Minibinder substitutions against flagellar assembly protein H

The binder covers a mostly helical face of its target, flagellar assembly protein H from a cyanobacterium: a greasy patch ringed by basic and polar side chains. The protein belongs to the machinery that exports flagellar parts, and the chain used here may be only one domain of it. The binder is a 70-residue helical minibinder. Structures and binding effects alike are computed here, not measured.

Target sequence: MLGLSELKQTKVYQEAKQEGLTEGRQEGLEEGELKAKLTAIPRMLQFGLSLEQIAQLQDLPVDVVQHTSHLFHKQNVAAFVELLHHQRSLFSPQDLAELAFLIQPLPDKIEDLSCAIAQWCKQEGHAAQLMAWRQIRSGLLSAMVEKLLGRNSDTQETPSVSVNKAMVQNAIESGESFE

Starting binder sequence: SKKKEELKELISSDNPSFFVDGLQFISENFDADSDEFEDFMDFFFDNLSDDQQKYIKSEKFDKFLDKHLQ

Co-folded model of the target and the binder:
């Protein structure tokens, strides 16, 4: 099957949903498909594809493509702060010192924080931290998808999480574990 | 792995749809929030040749998308 078939199947899927297919099966297919589309956007942008190419490839509005990268950076940083707060035992004193040195010179820009965190997590010896971080991000991705699909109206998860350099530094220095 | 060899074979074809086909292969075989999905996406982008990278940034690929996604 060629890639063109996938895009045509996406359109057929949307039309079938309008025709009242069963919610359980259609919701699972729709969620998984949207997760895959959104997850691929940051990599396509880094690779150098245009917003218009990505929007066409993924069958998403250009403004959704444009905002997804920023949202993913926010989620990356927020998930790492959560990891430091709730799974601090994963981090040795050496790990925390490394993170403090890594973050300290960075500007207060979400993209720089996100990229540094990702780079640290992918270093050899940090597999446990990477896995736990990805699991938290998976939950955030699911919540985002549910909101985009209109299944989760008027929730507290709607407000964007405000994260910054100071919050990361505080989590590194003083985080609490509630285990 | 056998899946990575399949993906390599798919992208090594002389088919202008290789980029779309590679993305479809990954989406069909792995859940989007899985470690395997991220690993295969990294592998896919890392294994595109310089000529393939130039092609997908070219007007020829834009025309391919317009023609075959309409």
């Amino acid at each position: 099957m060629l890639g063109l078939s996938e895009l045509k199947q996406t359109k057929v899927y949307q039309e079938a949903k309008q025709e009242g297919l069963t919610e359980g099966r259609q919701e699972g297919l729709e969620e998984g498909e949207l997760k895959a589309k959104l997850t691929a956007i940051p990599r396509m942008l880094q690779f150098g594809l245009s917003l218009e190419q990505i929007a066409q490839l993924q069958d998403l509005p250009v403004d959704v493509v444009q905002h997804t990268s920023h949202l993913f950076h926010k989620q990356n940083v927020a998930a790492f702060v959560e990891l430091l707060h709730h799974q601090r035992s994963l981090f040795s004193p050496q790990d925390l010192a490394e993170l403090a040195f890594l973050i300290q010179p960075l500007p207060d820009k979400i993209e720089d924080l996100s990229c540094a965190i990702a780079q640290w997590c992918k270093q050899e010896g940090h597999a446990a931290q990477l896995m736990a971080w990805r699991q938290i991000r998976s939950g955030l991705l699911s919540a985002m998808v549910e909101k985009l699909l209109g299944r989760n109206s008027d929730t507290q998860e709607t407000p964007s999480v405000s994260v910054n350099k100071a919050m990361v530094q505080n989590a590194i220095e003083s985080g609490e574990s509630f285990e | 792995s056998k899946k990575k060899e399949e993906l390599k074979e798919l992208i090594s074809s002389d088919n202008p749809s290789f980029f779309v086909d590679g993305l479809q292969f990954i989406s069909e075989n792995f859940d989007a929030d899985s470690d395997e999905f991220e690993d295969f996406m990294d592998f896919f982008f890392d294994n595109l040749s310089d000529d393939q990278q130039k092609y997908i940034k070219s007007e020829k690929f834009d025309k391919f998308l317009d023609k075959h996604l309409q």

On the target, the greasy patch is built from A36, A40, M44, F47, L49 and L57. Basic K35 and R43 sit beside it, polar Q53 and Q56 line one edge, and R134 and R137 lie on a separate stretch. In the starting model, binder F19 and L23 on helix 2, F37, M41 and F45 on helix 3, L48 in a loop, I56 on helix 4 and L65 on helix 5 cover the greasy part. Binder D33, D35, E38 and D42 pair with the basic residues. Each step below is compared with the parent, the best design at that point.

1. The first step is L65I, on helix 5, and predicted affinity is about level with the parent, which stays in place. L65 rests on target L57. I65 still does, and also touches target Q56. Leucine and isoleucine are equally greasy and nearly equal in size, which probably explains why so little changes.

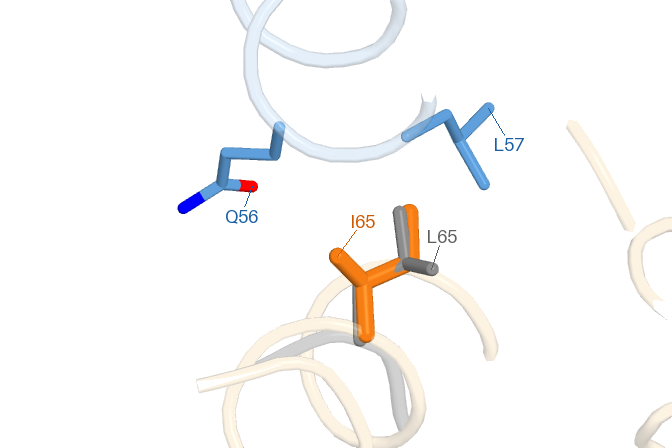
Close-up of L65I, with the old side chain in gray, the new one in orange and target residues Q56 and L57 in blue. In every panel, a dashed line is a polar contact in that particular model; the discussion ignores those that don't recur across predictions.

2. A32N alters the loop between helices 2 and 3, and predicted affinity is lower, so the parent is kept. A32 is a small side chain lying against target K35 and A36. N32 keeps both contacts, adds target G32 and hydrogen-bonds to that glycine's backbone. More contacts with a worse result suggests that a larger, polar side chain pays a cost here, perhaps in shedding water, that the new bond does not repay.

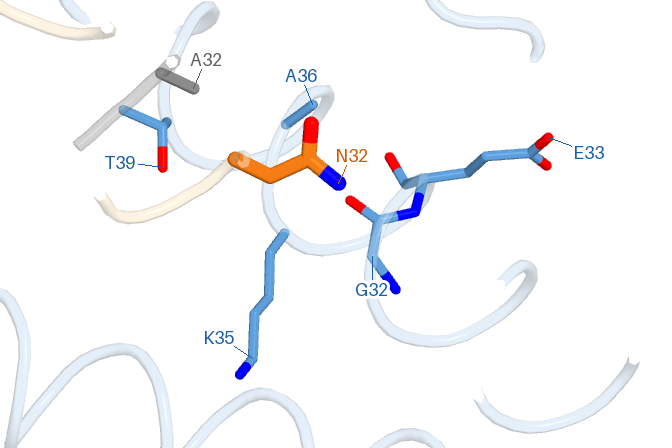
Close-up of A32N beside target residues G32, E33, K35, A36 and T39.

3. S27K on helix 2 is joined with K60E on helix 5. For S27K+K60E, predicted affinity is higher, and the pair becomes the new parent. S27 only grazes target A36, whereas K27 lies firmly against it and hydrogen-bonds to target Q58. Residue 60 has no lasting contact with the target in either form, and I56 loses its contact with target L49. The longer lysine probably helps by reaching a polar partner that serine cannot, though the two substitutions are never separated.

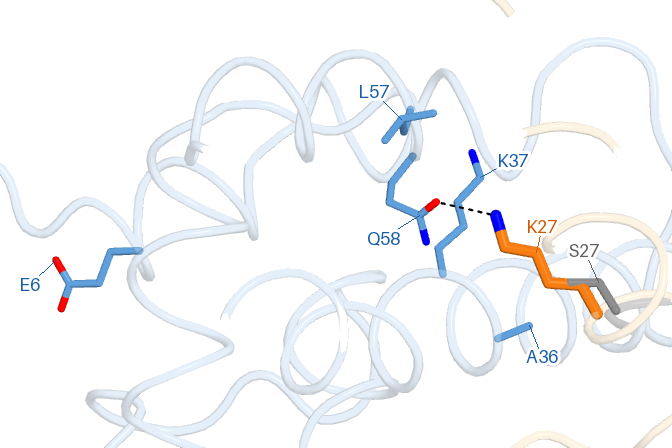
Close-up of S27K with target residues E6, A36, K37, L57 and Q58.

4. Step 4 is E38L, on helix 3. Predicted affinity is higher again, and L38 is carried forward. In the parent, E38 forms salt bridges with target K122, R134 and R137. L38 gives up all three and rests on target L141 instead, while D33 gains contact with target K35 and F37 with target A40. Charged groups must shed water to pair, so these salt bridges may have been worth less than they look, and a greasy contact more.

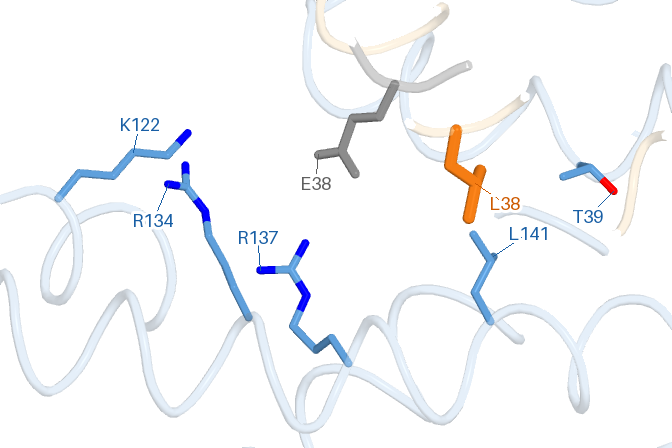
Close-up of E38L with target residues T39, K122, R134, R137 and L141.

5. F19H on helix 2 is combined with L38G on helix 3. With F19H+L38G, predicted affinity is far lower, and the parent stays. There, F19 covers target L49 and L57, and L38 lies on target L141. The model gives no trustworthy placement for H19 or G38, so their new contacts cannot be read. Both substitutions strip away greasy surface, a likely cause of the loss, but how much each contributes is unknown.

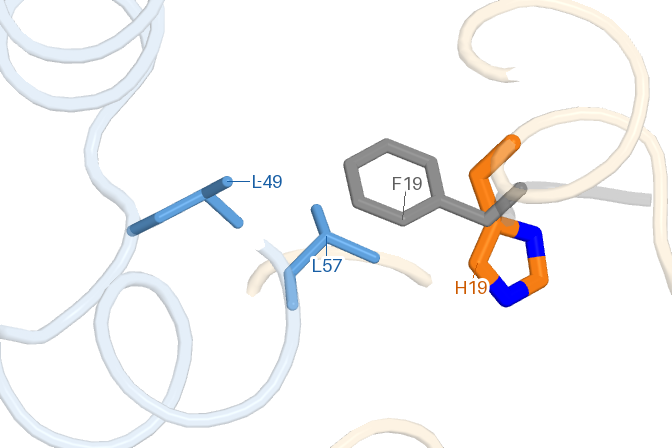
Close-up of F19H near target residues L49 and L57.

6. This step, V20W+M41E, changes helix 2 and helix 3 together, and predicted affinity drops far below the parent, which is retained. V20 merely brushes target L57, while W20 rests on it fully. M41 touches target A40 and R43, but E41 keeps only R43. L23 also picks up target M44. One plausible reason is that a charged side chain suits the greasy surface at A40 poorly, although the tryptophan could equally be at fault.

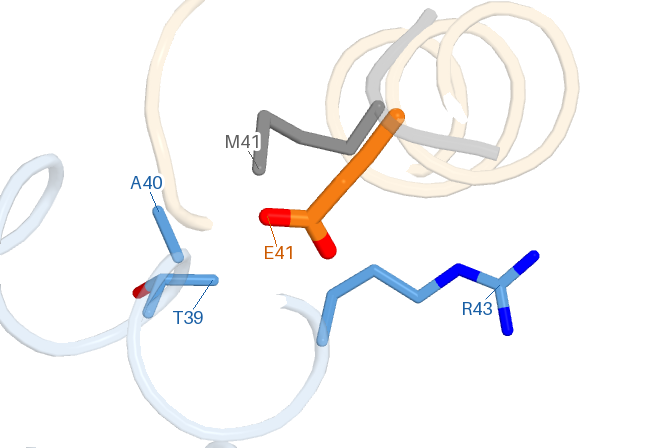
Close-up of M41E with target residues T39, A40 and R43.

7. L69N, near the end of helix 5, leaves predicted affinity about where it was, and the parent is unchanged. L69 rests on target L57. N69 moves to target Q56, touching it and hydrogen-bonding to its backbone, while D33 loses its contact with target K35. A greasy contact seems to have been exchanged for a polar one of similar worth, as might be expected at the edge of the patch.

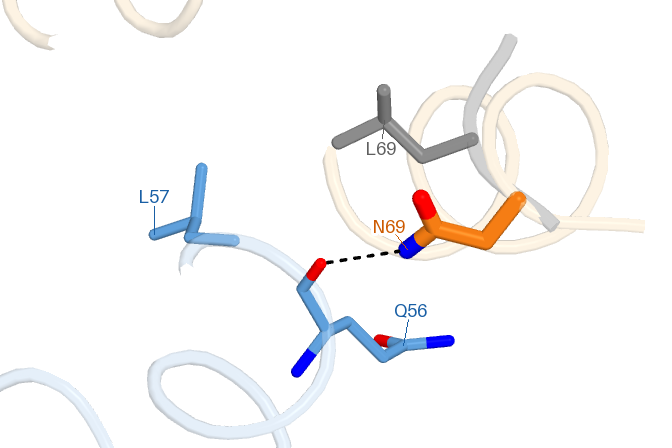
Close-up of L69N with target residues Q56 and L57.

8. Two helix 5 substitutions, D62H+D66W, are made together. Predicted affinity is far lower, and neither is kept. D62 hydrogen-bonds to target Q53, and H62 preserves that bond while adding contact. D66 hydrogen-bonds to target Q56, but W66 just skims it. New contacts from L23 to target M44 and from K27 to target K37 do not rescue the design. Tryptophan may be too large and greasy beside a polar glutamine, though the pair is not separated.

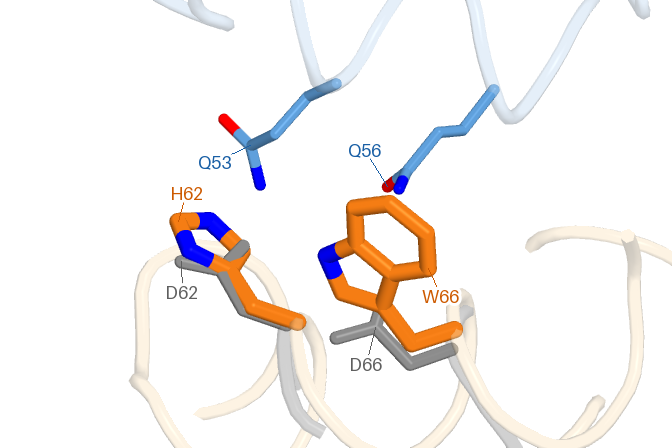
Close-up of D62H and D66W with target residues Q53 and Q56.

9. A32G in the loop is paired with K57E on helix 4. Under A32G+K57E, predicted affinity is far lower, and the parent remains. A32 loses its contacts with target K35 and A36, and G32 makes a hydrogen bond from its own backbone to target T39. The K57 side chain hydrogen-bonds to the backbone of target F47 and touches that residue, but E57 has no lasting contact. Reversing the charge at 57 may contribute, yet the two effects cannot be told apart.

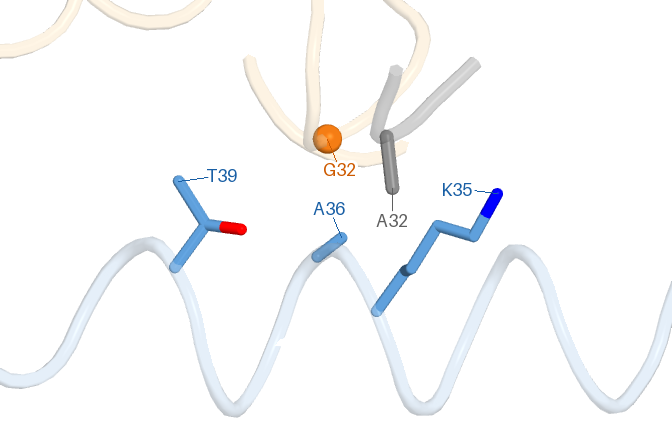
Close-up of A32G with target residues K35, A36 and T39.

10. K57Y now appears alone, and predicted affinity is lower, so lysine stays. The contacts do not explain this. Y57 keeps both the hydrogen bond to the backbone of target F47 and the contact with that residue, and L65 even gains target Q53. Whatever the tyrosine costs, it does not show in the list of contacts.

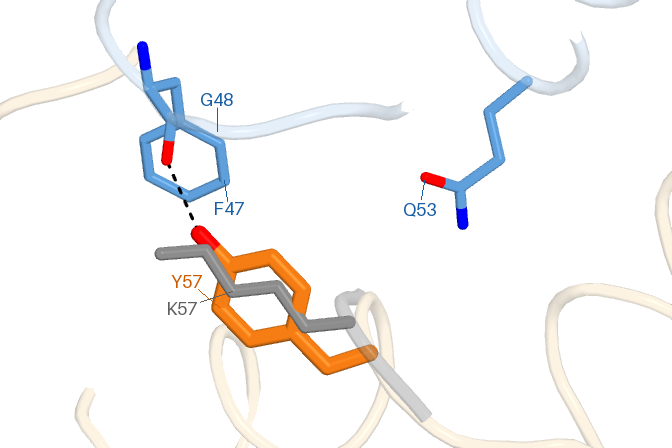
Close-up of K57Y with target residues F47, G48 and Q53.

11. E5K on helix 1 is joined with M41F on helix 3. Given E5K+M41F, predicted affinity is higher, and both substitutions pass into the new parent. Residue 5 has no lasting contact with the target before or after. M41 and F41 touch the same target residues, A40 and R43. Around them, F19 gains target F47, L23 gains L57, and L38 shifts from L141 to R43, while D33 loses contact with K35 and D46 loses its salt bridge to R43. An aromatic ring can sit well against both a greasy residue and an arginine, which may be why phenylalanine suits this spot, but E5K is not tested apart from it.

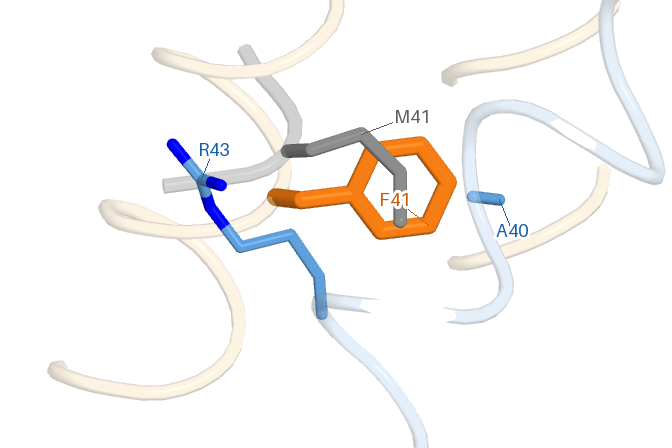
Close-up of M41F with target residues A40 and R43.

12. Step 12 is V20I+K57Y, on helices 2 and 4. Predicted affinity is far lower, and the parent is kept. V20 and K57 have only light contacts in this parent, V20 with target L57 and K57 with target F47 and G48. Neither new side chain has a dependable modelled position, so contacts cannot account for the fall. K57Y already scored poorly alone on an earlier parent and may contribute here, while the share due to V20I is unknown.

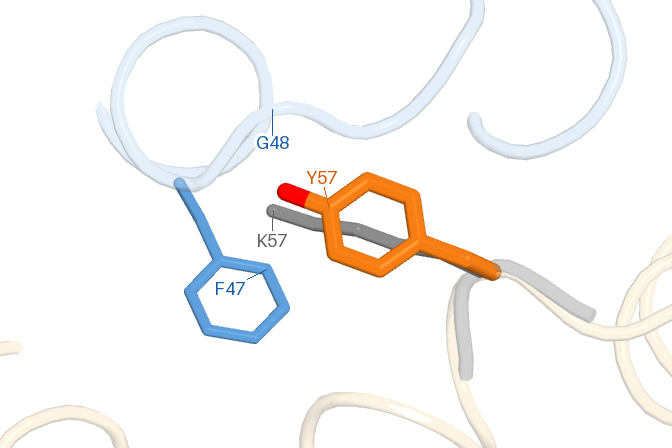
Close-up of K57Y, laid onto the earlier design's pose, with target residues F47 and G48.

13. Q53D on helix 4 accompanies D62T on helix 5. Predicted affinity for Q53D+D62T is much the same as before, and the parent holds. D53 still touches target F47, as Q53 does, and T62 still hydrogen-bonds to target Q53. K57 gains firmer contact with target F47 and G48, while L69 loses target L57. The replacements are small and polar like the originals, which probably lets the main contacts survive.

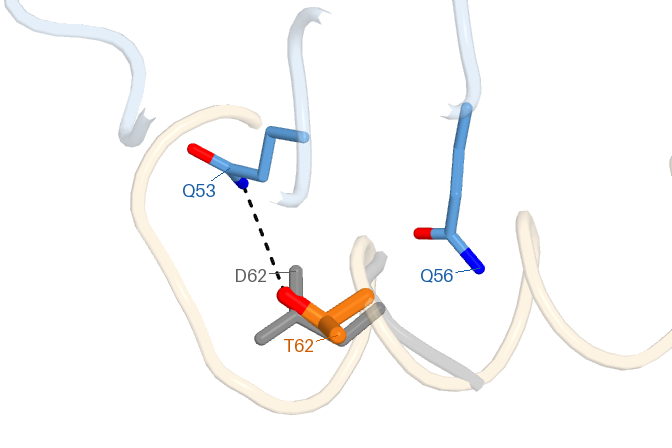
Close-up of D62T with target residues Q53 and Q56.

14. I56V trims one carbon from a helix 4 side chain, and predicted affinity barely moves, leaving the parent in place. I56 lies on target F47, and its backbone hydrogen-bonds to target Q53. V56 keeps the backbone bond but loses the listed contact with F47. The two side chains are alike in shape and greasiness, so a small effect is unsurprising.

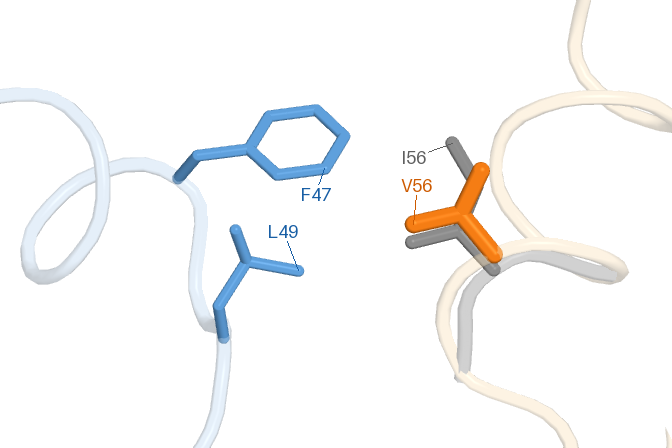
Close-up of I56V with target residues F47 and L49.

15. D62T is tried without Q53D, and predicted affinity is again about equal to the parent's, which does not change. The D62 hydrogen bond to target Q53 gives way to a glancing touch from T62, and L38 regains target L141. Losing the bond at so little cost suggests that it adds little to predicted binding.

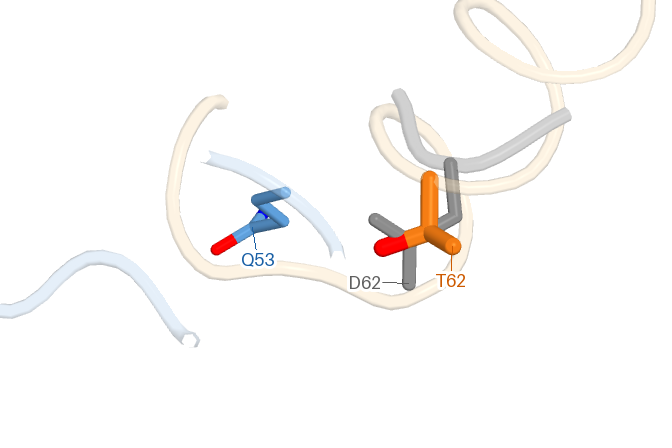
Close-up of D62T with target residue Q53.

16. F45L on helix 3 is made together with K57L on helix 4. Predicted affinity is far lower for F45L+K57L, and the parent stays. F45 spans target R43, M44 and F47, but L45 reaches only F47. L57 settles on target G48 and L49, where K57 had light contact with F47 and G48. F41 gains target M44, and F19 loses F47. Leucine is smaller than phenylalanine and has no ring, so it probably covers this area less well, though K57L may share the blame.

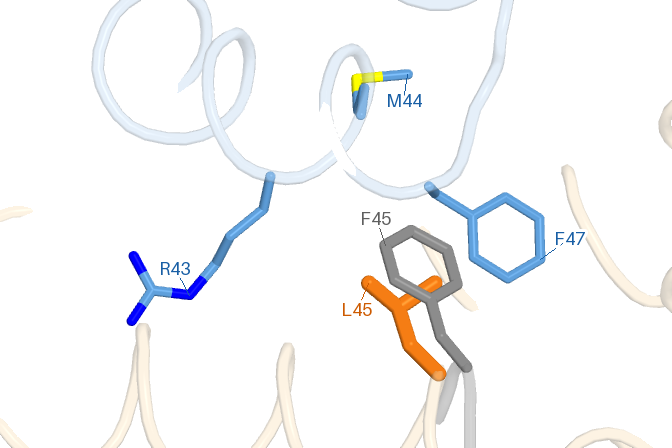
Close-up of F45L with target residues R43, M44 and F47.

17. L48W in the loop is coupled with I56L on helix 4. Predicted affinity for L48W+I56L is far lower, and neither is carried forward. L48 rests on target F47, whereas W48 has no lasting contact. L56 keeps both the contact with F47 and the backbone hydrogen bond to target Q53. The much larger tryptophan may simply not fit where leucine does, but the pair leaves that unproven.

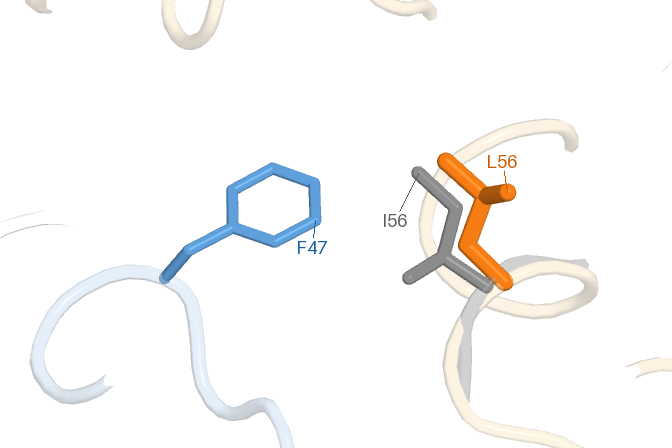
Close-up of I56L, with the old binder laid onto the new pose, and target residue F47.

The best design is therefore the parent from step 11, carrying E5K, S27K, E38L, M41F and K60E. Its predicted affinity is far higher than the starting design's, and its modelled interface is confident.

Final binder sequence: SKKKKELKELISSDNPSFFVDGLQFIKENFDADSDEFLDFFDFFFDNLSDDQQKYIKSEEFDKFLDKHLQ

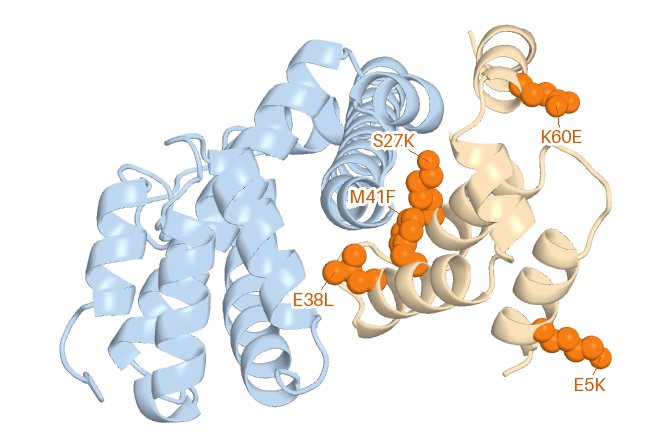
The whole final complex, with the target in pale blue, the binder in pale orange and the side chains that differ from the start as orange spheres.

What the predictions favor is a greasy core with selected polar contacts around it. Binder F19, L23, F45, L48 and I56 cover target F47, L49, L57 and their neighbors. Large aromatic or aliphatic side chains are favored there, although the losses at 19, 45 and 48 all came in pairs. Positions 56 and 65 accept a close aliphatic swap.

On helix 3, leucine is favored over glutamate at 38 despite the lost salt bridges. Phenylalanine at 41, against target A40 and R43, belongs to a pair that improves the design, while glutamate there belongs to one that harms it. At 27, lysine is favored for its reach to target Q58, again with a partner substitution. D33 and D42 keep salt bridges to target K35 and R43 and were never varied.

Alanine is the best residue tried at 32, and lysine at 57: tyrosine is worse alone, and glutamate and leucine appear only in failing pairs. V20 is best left alone for now, since both of its replacements sat in failing pairs. The polar edge is more forgiving. Threonine does as well as aspartate at 62, and asparagine as well as leucine at 69, but tryptophan at 66 is a risk. Avoid adding charge over the greasy core, shrinking its aromatics, or judging a substitution by its number of contacts alone.